A phenylalanine on one of the target's helices sits at the heart of this site, with several binder side chains gathered around its ring. The target is a response regulator from Spirochaetota, possibly just one domain of it, and the binder is a 65-residue minibinder. All structures and outcomes here are computed predictions, and none has been tested experimentally.

Target sequence: MQSQPRLLIVEDEPILALELKEDLHDAGFLVVEVVADADKVLSAFLKHRPDLVLMDIKLYGFRDGIDSAVQIRGFYATPIIFLSSYPEADVKDRLLRTAPYLYLEKPYDLARLKEAVLRLLPGASS

Starting binder: NPLSEDEDLDRLIDIAVEYMEAAFESGNPDVDPDAMREWFVDRLVAEGFDDIEEAVEILMDLMNQ

Predicted complex (target, then binder):
């Protein structure tokens, strides 16, 4: 109940990842890891078992954040918030398999991000 | 972290990821606990783990919501 929510960030642009991590820490969330490589998302997820994943769709390489989210969803109901410069309509069909999710277009509004995290967290008691 | 030493944990996490990726590639994730346990036992034997029974329990806990 009183534990700090634990978030996993998936973002391959280092400056953006640092800014997001600092914003979330200031908002009272714990960022347990920042993952830049799509091939490392599952291992980081299993290692930390976060309360929520912030997932950039655009990642370096062939696999993207939606692919990673589909893999997680095959085994876990952990909420996912996608952060993306793409309109949701462009990827909507791929996102259906990742529910429950929320989609936030970049540039992010910190207030909207905090609201989305709190809305999706299990127990809503942090 | 409820799991043991970092290196052993990393090896077990890699095995769990391997299972998840194989299930994803098949298009039919196998959530049958008995089948999953057998897969892990076979994989742990192939990796040369000393305490298979303990390692299997850690893997089953990792896969449990």

That phenylalanine is target F75, touched at the start by binder Y19, M20, A23, P29 and M63. The binder's first helix also covers target L42, S43 and L46, while its C-terminus lies by target R49 and Y76. All mutations below are in the binder, and each variant is compared with the parent sequence, meaning the best design so far.

The first variant combines P29F and V31R. P29 rests against target F75, while V31, in the same loop, has no lasting target contact. The pair is predicted to improve binding and becomes the parent sequence. F29 covers target G74 and F75, and R31 lies against F75 and hydrogen-bonds to the G74 backbone. Glycine leaves room for a neighboring side chain and exposes the backbone, which plausibly suits both, though their contributions can't be separated.

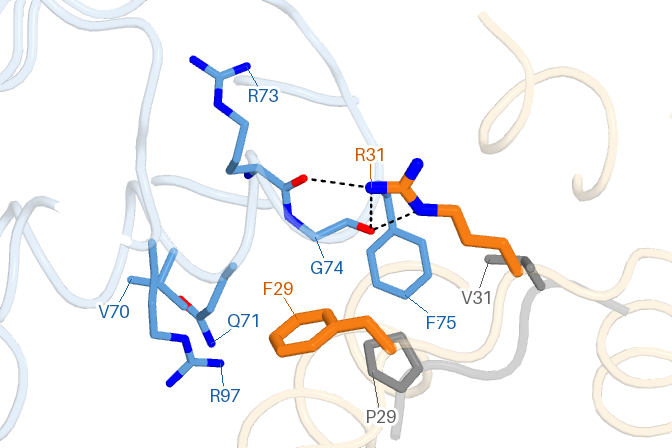
P29F and V31R near target G74 and F75, with old side chains in gray, new ones in orange and target residues in blue. Throughout, dashed lines are the polar contacts of just the one model drawn; a bond that most other predictions lack is treated as absent in the text.

Next come V17I, E21M and M63Y. V17 touches target L42 and S43, E21 makes a salt bridge to target R63 and a hydrogen bond to Q71, and M63 leans on target F75. Predicted affinity is far lower, so the parent sequence stays. No reliable binding arrangement emerges. Methionine cannot replace the glutamate's polar bonds, and the two larger side chains may crowd the interface, but the cause is uncertain.

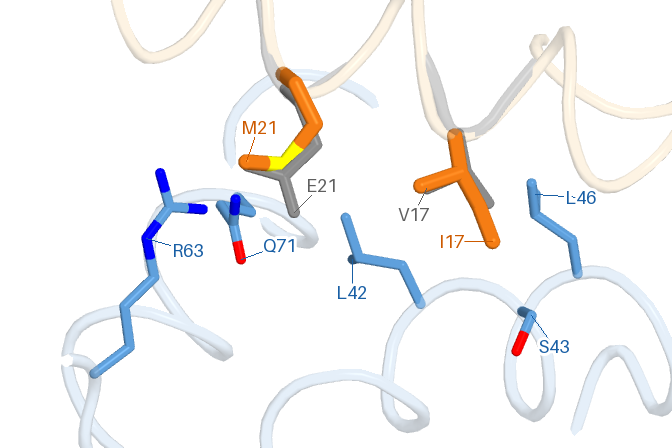
E21M and V17I overlaid on the parent's pose, near target L42, S43, R63 and Q71.

A16L and E21Q change an alanine that only grazes target L46 and the glutamate paired with target R63. This variant ranks worse and is dropped. L16 does reach L46, but Q21 merely brushes target L42 and Q71, and binder F24 loses contact with R63. The missing salt bridge probably costs more than the leucine adds, unless the leucine is itself a burden.

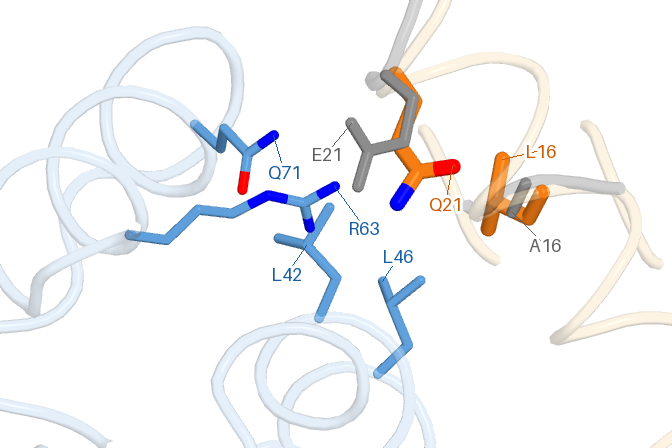
E21Q and A16L beside target L42, L46, R63 and Q71.

A16L appears again with E21R and R31Q, so the residues replaced are the alanine near target L46, the partner of target R63 and the arginine bonded to target G74. The combination is computed to be unfavorable and is set aside. R21 touches target L42 and bonds to the backbone of target D39, but it puts positive charge beside R63. Q31 stays on target F75 without the backbone bond. Repulsion and the lost bonds are both plausible causes.

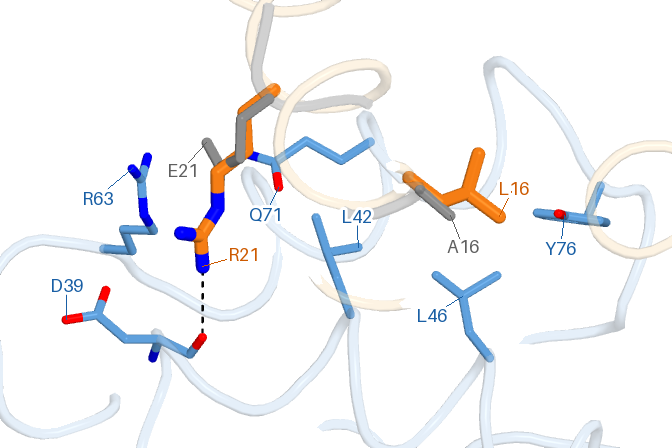
E21R and A16L with target D39, L42, L46 and R63.

With F24Y and L62I, the changes fall on a ring lying against target R63, D67, V70 and Q71, and a leucine whose backbone bonds to target Y76. Predicted affinity is higher, and both mutations join the parent sequence. Y24 retains most of the ring's contacts and adds a hydrogen bond to D67, a natural partner for a hydroxyl. I62 settles against target L46, and binder M63 takes over the backbone bond to Y76. Either mutation could account for the gain.

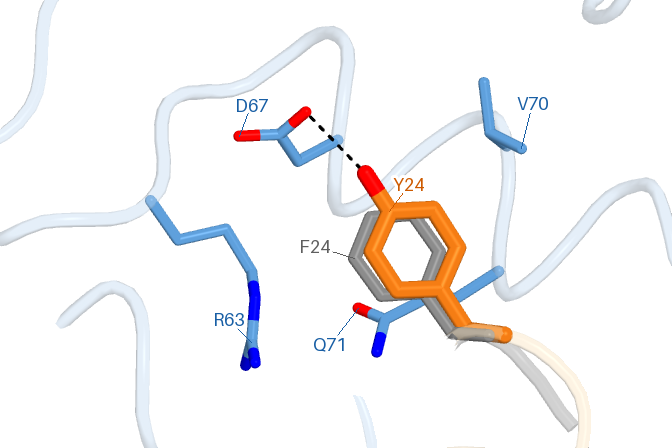
F24Y among target R63, D67, V70 and Q71.

Another variant carries I13E, Y24K and M63L. I13 lies along target S43 and K47, Y24 bonds to target D67, and M63 contacts target F75 and Y76. It ranks far worse and is discarded. The complex is too uncertain to read contacts from. Although the new charges look complementary to K47 and D67, they replace substantial nonpolar surface, which may matter more.

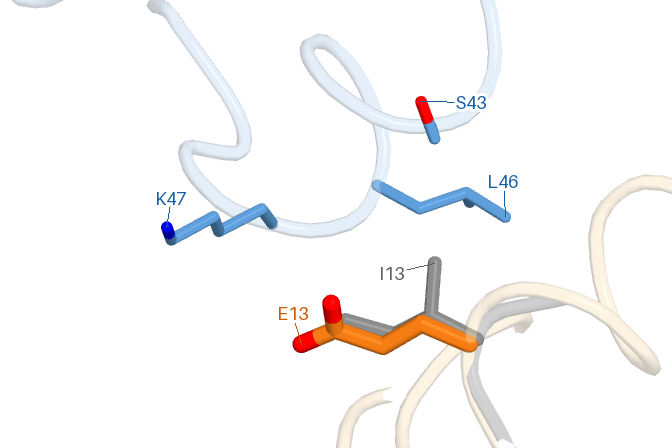
I13E overlaid on the parent's pose, beside target S43, L46 and K47.

M20I and F29V alter the methionine touching target L42, L46, F75 and Y76, and the ring over target G74 and F75. Predicted affinity is about the same, so the parent sequence is retained. I20 trades Y76 for Q71 and keeps the other contacts, while V29 still reaches G74 and F75. Both positions seem to accept another nonpolar side chain, and 29 apparently needn't be aromatic.

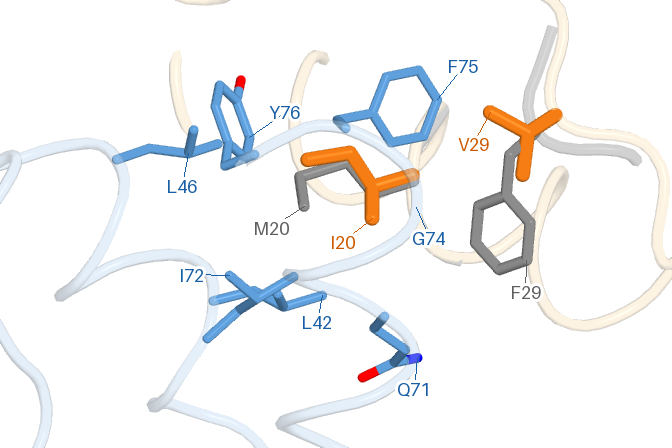
M20I and F29V around target L42, L46, G74 and F75.

Then come E21N, N64A and Q65P. E21 holds the salt bridge to target R63, N64 is at the fringe of target R49, and the Q65 backbone bonds to R49. The set is computed to be favorable and is carried forward. N21 hydrogen-bonds to both R63 and target Q71, and the backbones of A64 and P65 both engage R49. The short amide seems to fit where the longer glutamine did not, and proline may steady the tail, but no mutation is tested alone.

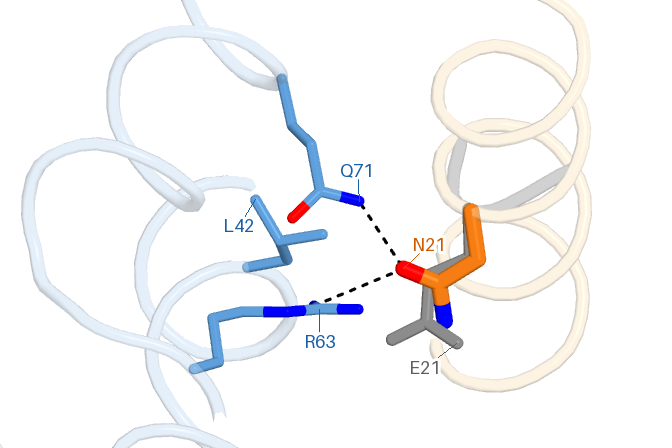
E21N next to target L42, R63 and Q71.

M20F, F29V and I62V act on the methionine between target L42, L46 and F75, the ring on target G74 and F75, and the isoleucine on L46. Together they are predicted to impair binding severely, and none is kept. F20 shifts from L46 toward target Q71 and Y76, V29 loses G74, and V62 still touches L46. Binder N21 and Y24 also lose their bonds to target R63 and D67. Since F29V was tolerated earlier, I suspect the bulky F20 displaces the helix, though I62V may contribute.

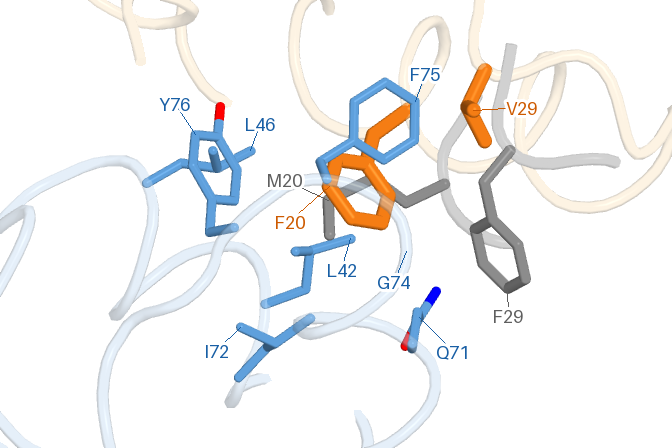
M20F and F29V with target L42, L46, Q71, F75 and Y76.

L9R and I52P involve two helical residues with no persistent target contact. The ranking is essentially unchanged, and so is the parent sequence. Neither new residue engages the target, which probably explains the indifference, although proline in a helix can put folding at risk.

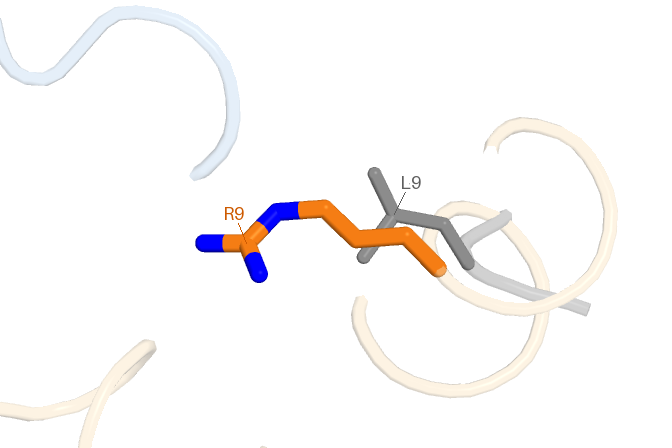
L9R, with no target residue close enough to be drawn.

A16V and I62H both concern target L46, which A16 skims and I62 rests on. Predicted affinity is much lower, and the variant is abandoned. V16 gains contact with L46, but H62 leaves it and makes a backbone bond to target Y76, while binder M63 loses its own. The more polar histidine is probably a poor cover for leucine, though added bulk at 16 could also hurt.

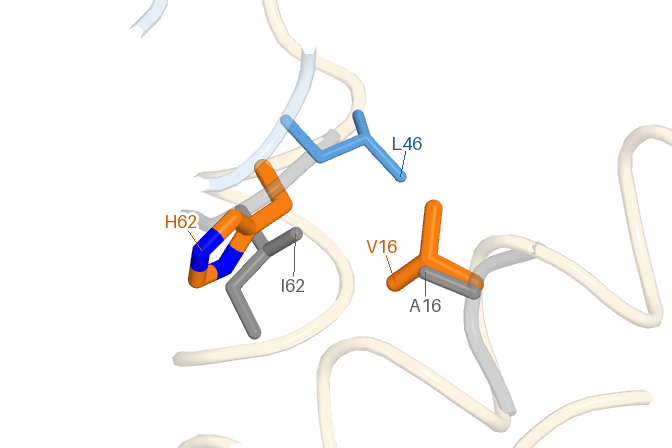
I62H and A16V beside target L46.

R31L and M63L replace two residues lying on target F75, with R31 now also bonded to the F75 backbone. They are predicted to impair binding and are not adopted. L31 still touches the ring, but its side chain cannot donate a hydrogen bond. L63 moves from F75 to target L46 while keeping its backbone bond to target Y76. A looser hold on F75 is the likely cost.

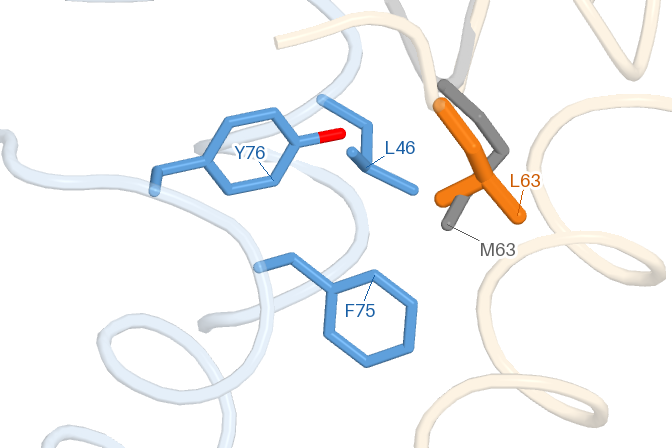
M63L near target L46, F75 and Y76.

A16K and F29Q change the alanine at the edge of target L46 and the ring covering target G74 and F75. The result is computed to be strongly unfavorable, leaving the parent sequence in place. No dependable complex is predicted. Both mutations bring polar groups to largely nonpolar surface, and either might be responsible.

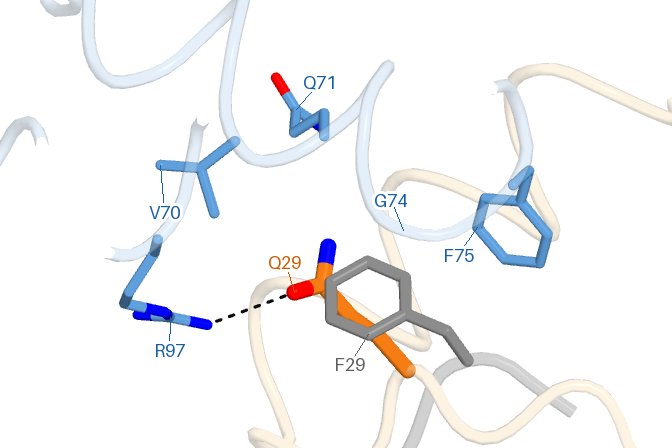
F29Q overlaid on the parent's pose, near target G74 and F75.

E25D, W39F and D50A affect binder residues that make no regular target contact in the parent sequence. They are computed to be roughly neutral and are left out. F39 and A50 remain out of contact, while D25 forms a salt bridge with target R63. The contacts don't explain why that bridge brings no gain.

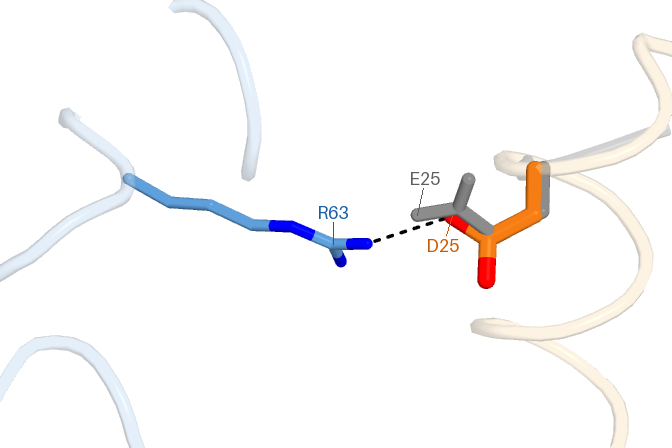
E25D beside target R63.

In N21K and A64N, the old asparagine bonds to target R63 and Q71, and the alanine's backbone bonds to target R49. This variant ranks worse, so the parent sequence stands. K21 touches only target L42, N64 hardly reaches R49, and binder P65 loses its R49 bond too. Like arginine, lysine appears ill-suited beside R63, although the loosened tail could matter as much.

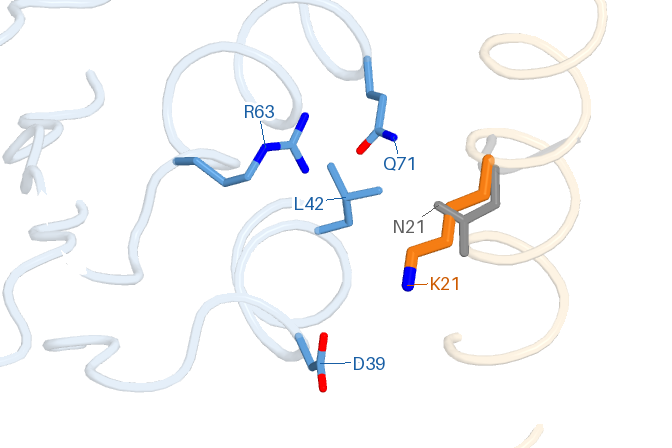
N21K with target D39, L42, R63 and Q71.

A16K, Y24I and I62Y replace the two residues flanking target L46 and the tyrosine bonded to target D67. Predicted affinity is far lower, and the mutations are rejected. The binder has no trustworthy placement. Isoleucine cannot make the D67 bond, and lysine and tyrosine may crowd L46, but the effects can't be disentangled.

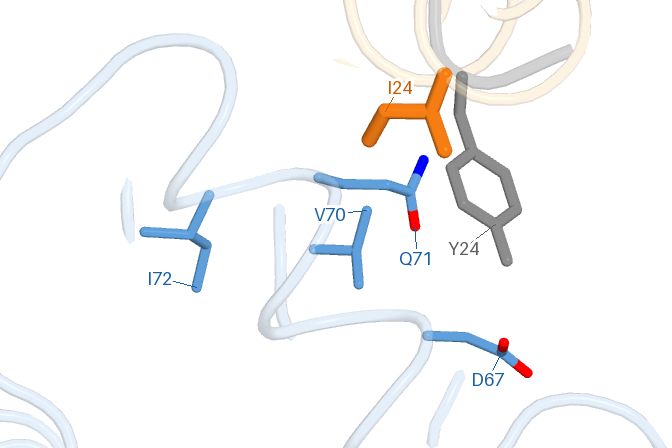
Y24I overlaid on the parent's pose, near target D67, V70 and Q71.

The best design overall carries E21N, F24Y, P29F, V31R, L62I, N64A and Q65P. It ranks far better than the start and has a confidently predicted interface.

Final binder: NPLSEDEDLDRLIDIAVEYMNAAYESGNFDRDPDAMREWFVDRLVAEGFDDIEEAVEILMDIMAP

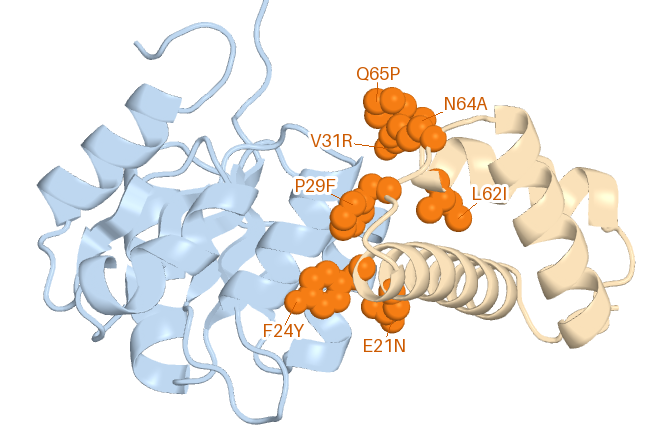
The final complex, with the target in pale blue, the binder in pale orange and side chains that differ from the start as orange spheres.

For this target, the predictions favor a nonpolar center edged with hydrogen bonds. Target F75 is best surrounded by binder Y19, M20, A23, M63 and a hydrophobic residue at 29, with R31 also bonding to the target backbone. The patch around target L42 and L46 suits medium-sized aliphatic side chains: binder I13, V17 and I62, plus methionine or isoleucine at 20. At the edge, the favored choices are asparagine at 21 for target R63 and Q71, tyrosine at 24 for target D67, and an A64–P65 tail that offers its backbone to target R49.

The predictions argue against positive charge at binder position 21, a bulky ring at 20, polar replacements at 13, 29 or 62, and giving up Y24, R31 or M63. Every variant that enlarges A16 also ranks worse. Because the mutations always come in groups, these single-position preferences remain inferences.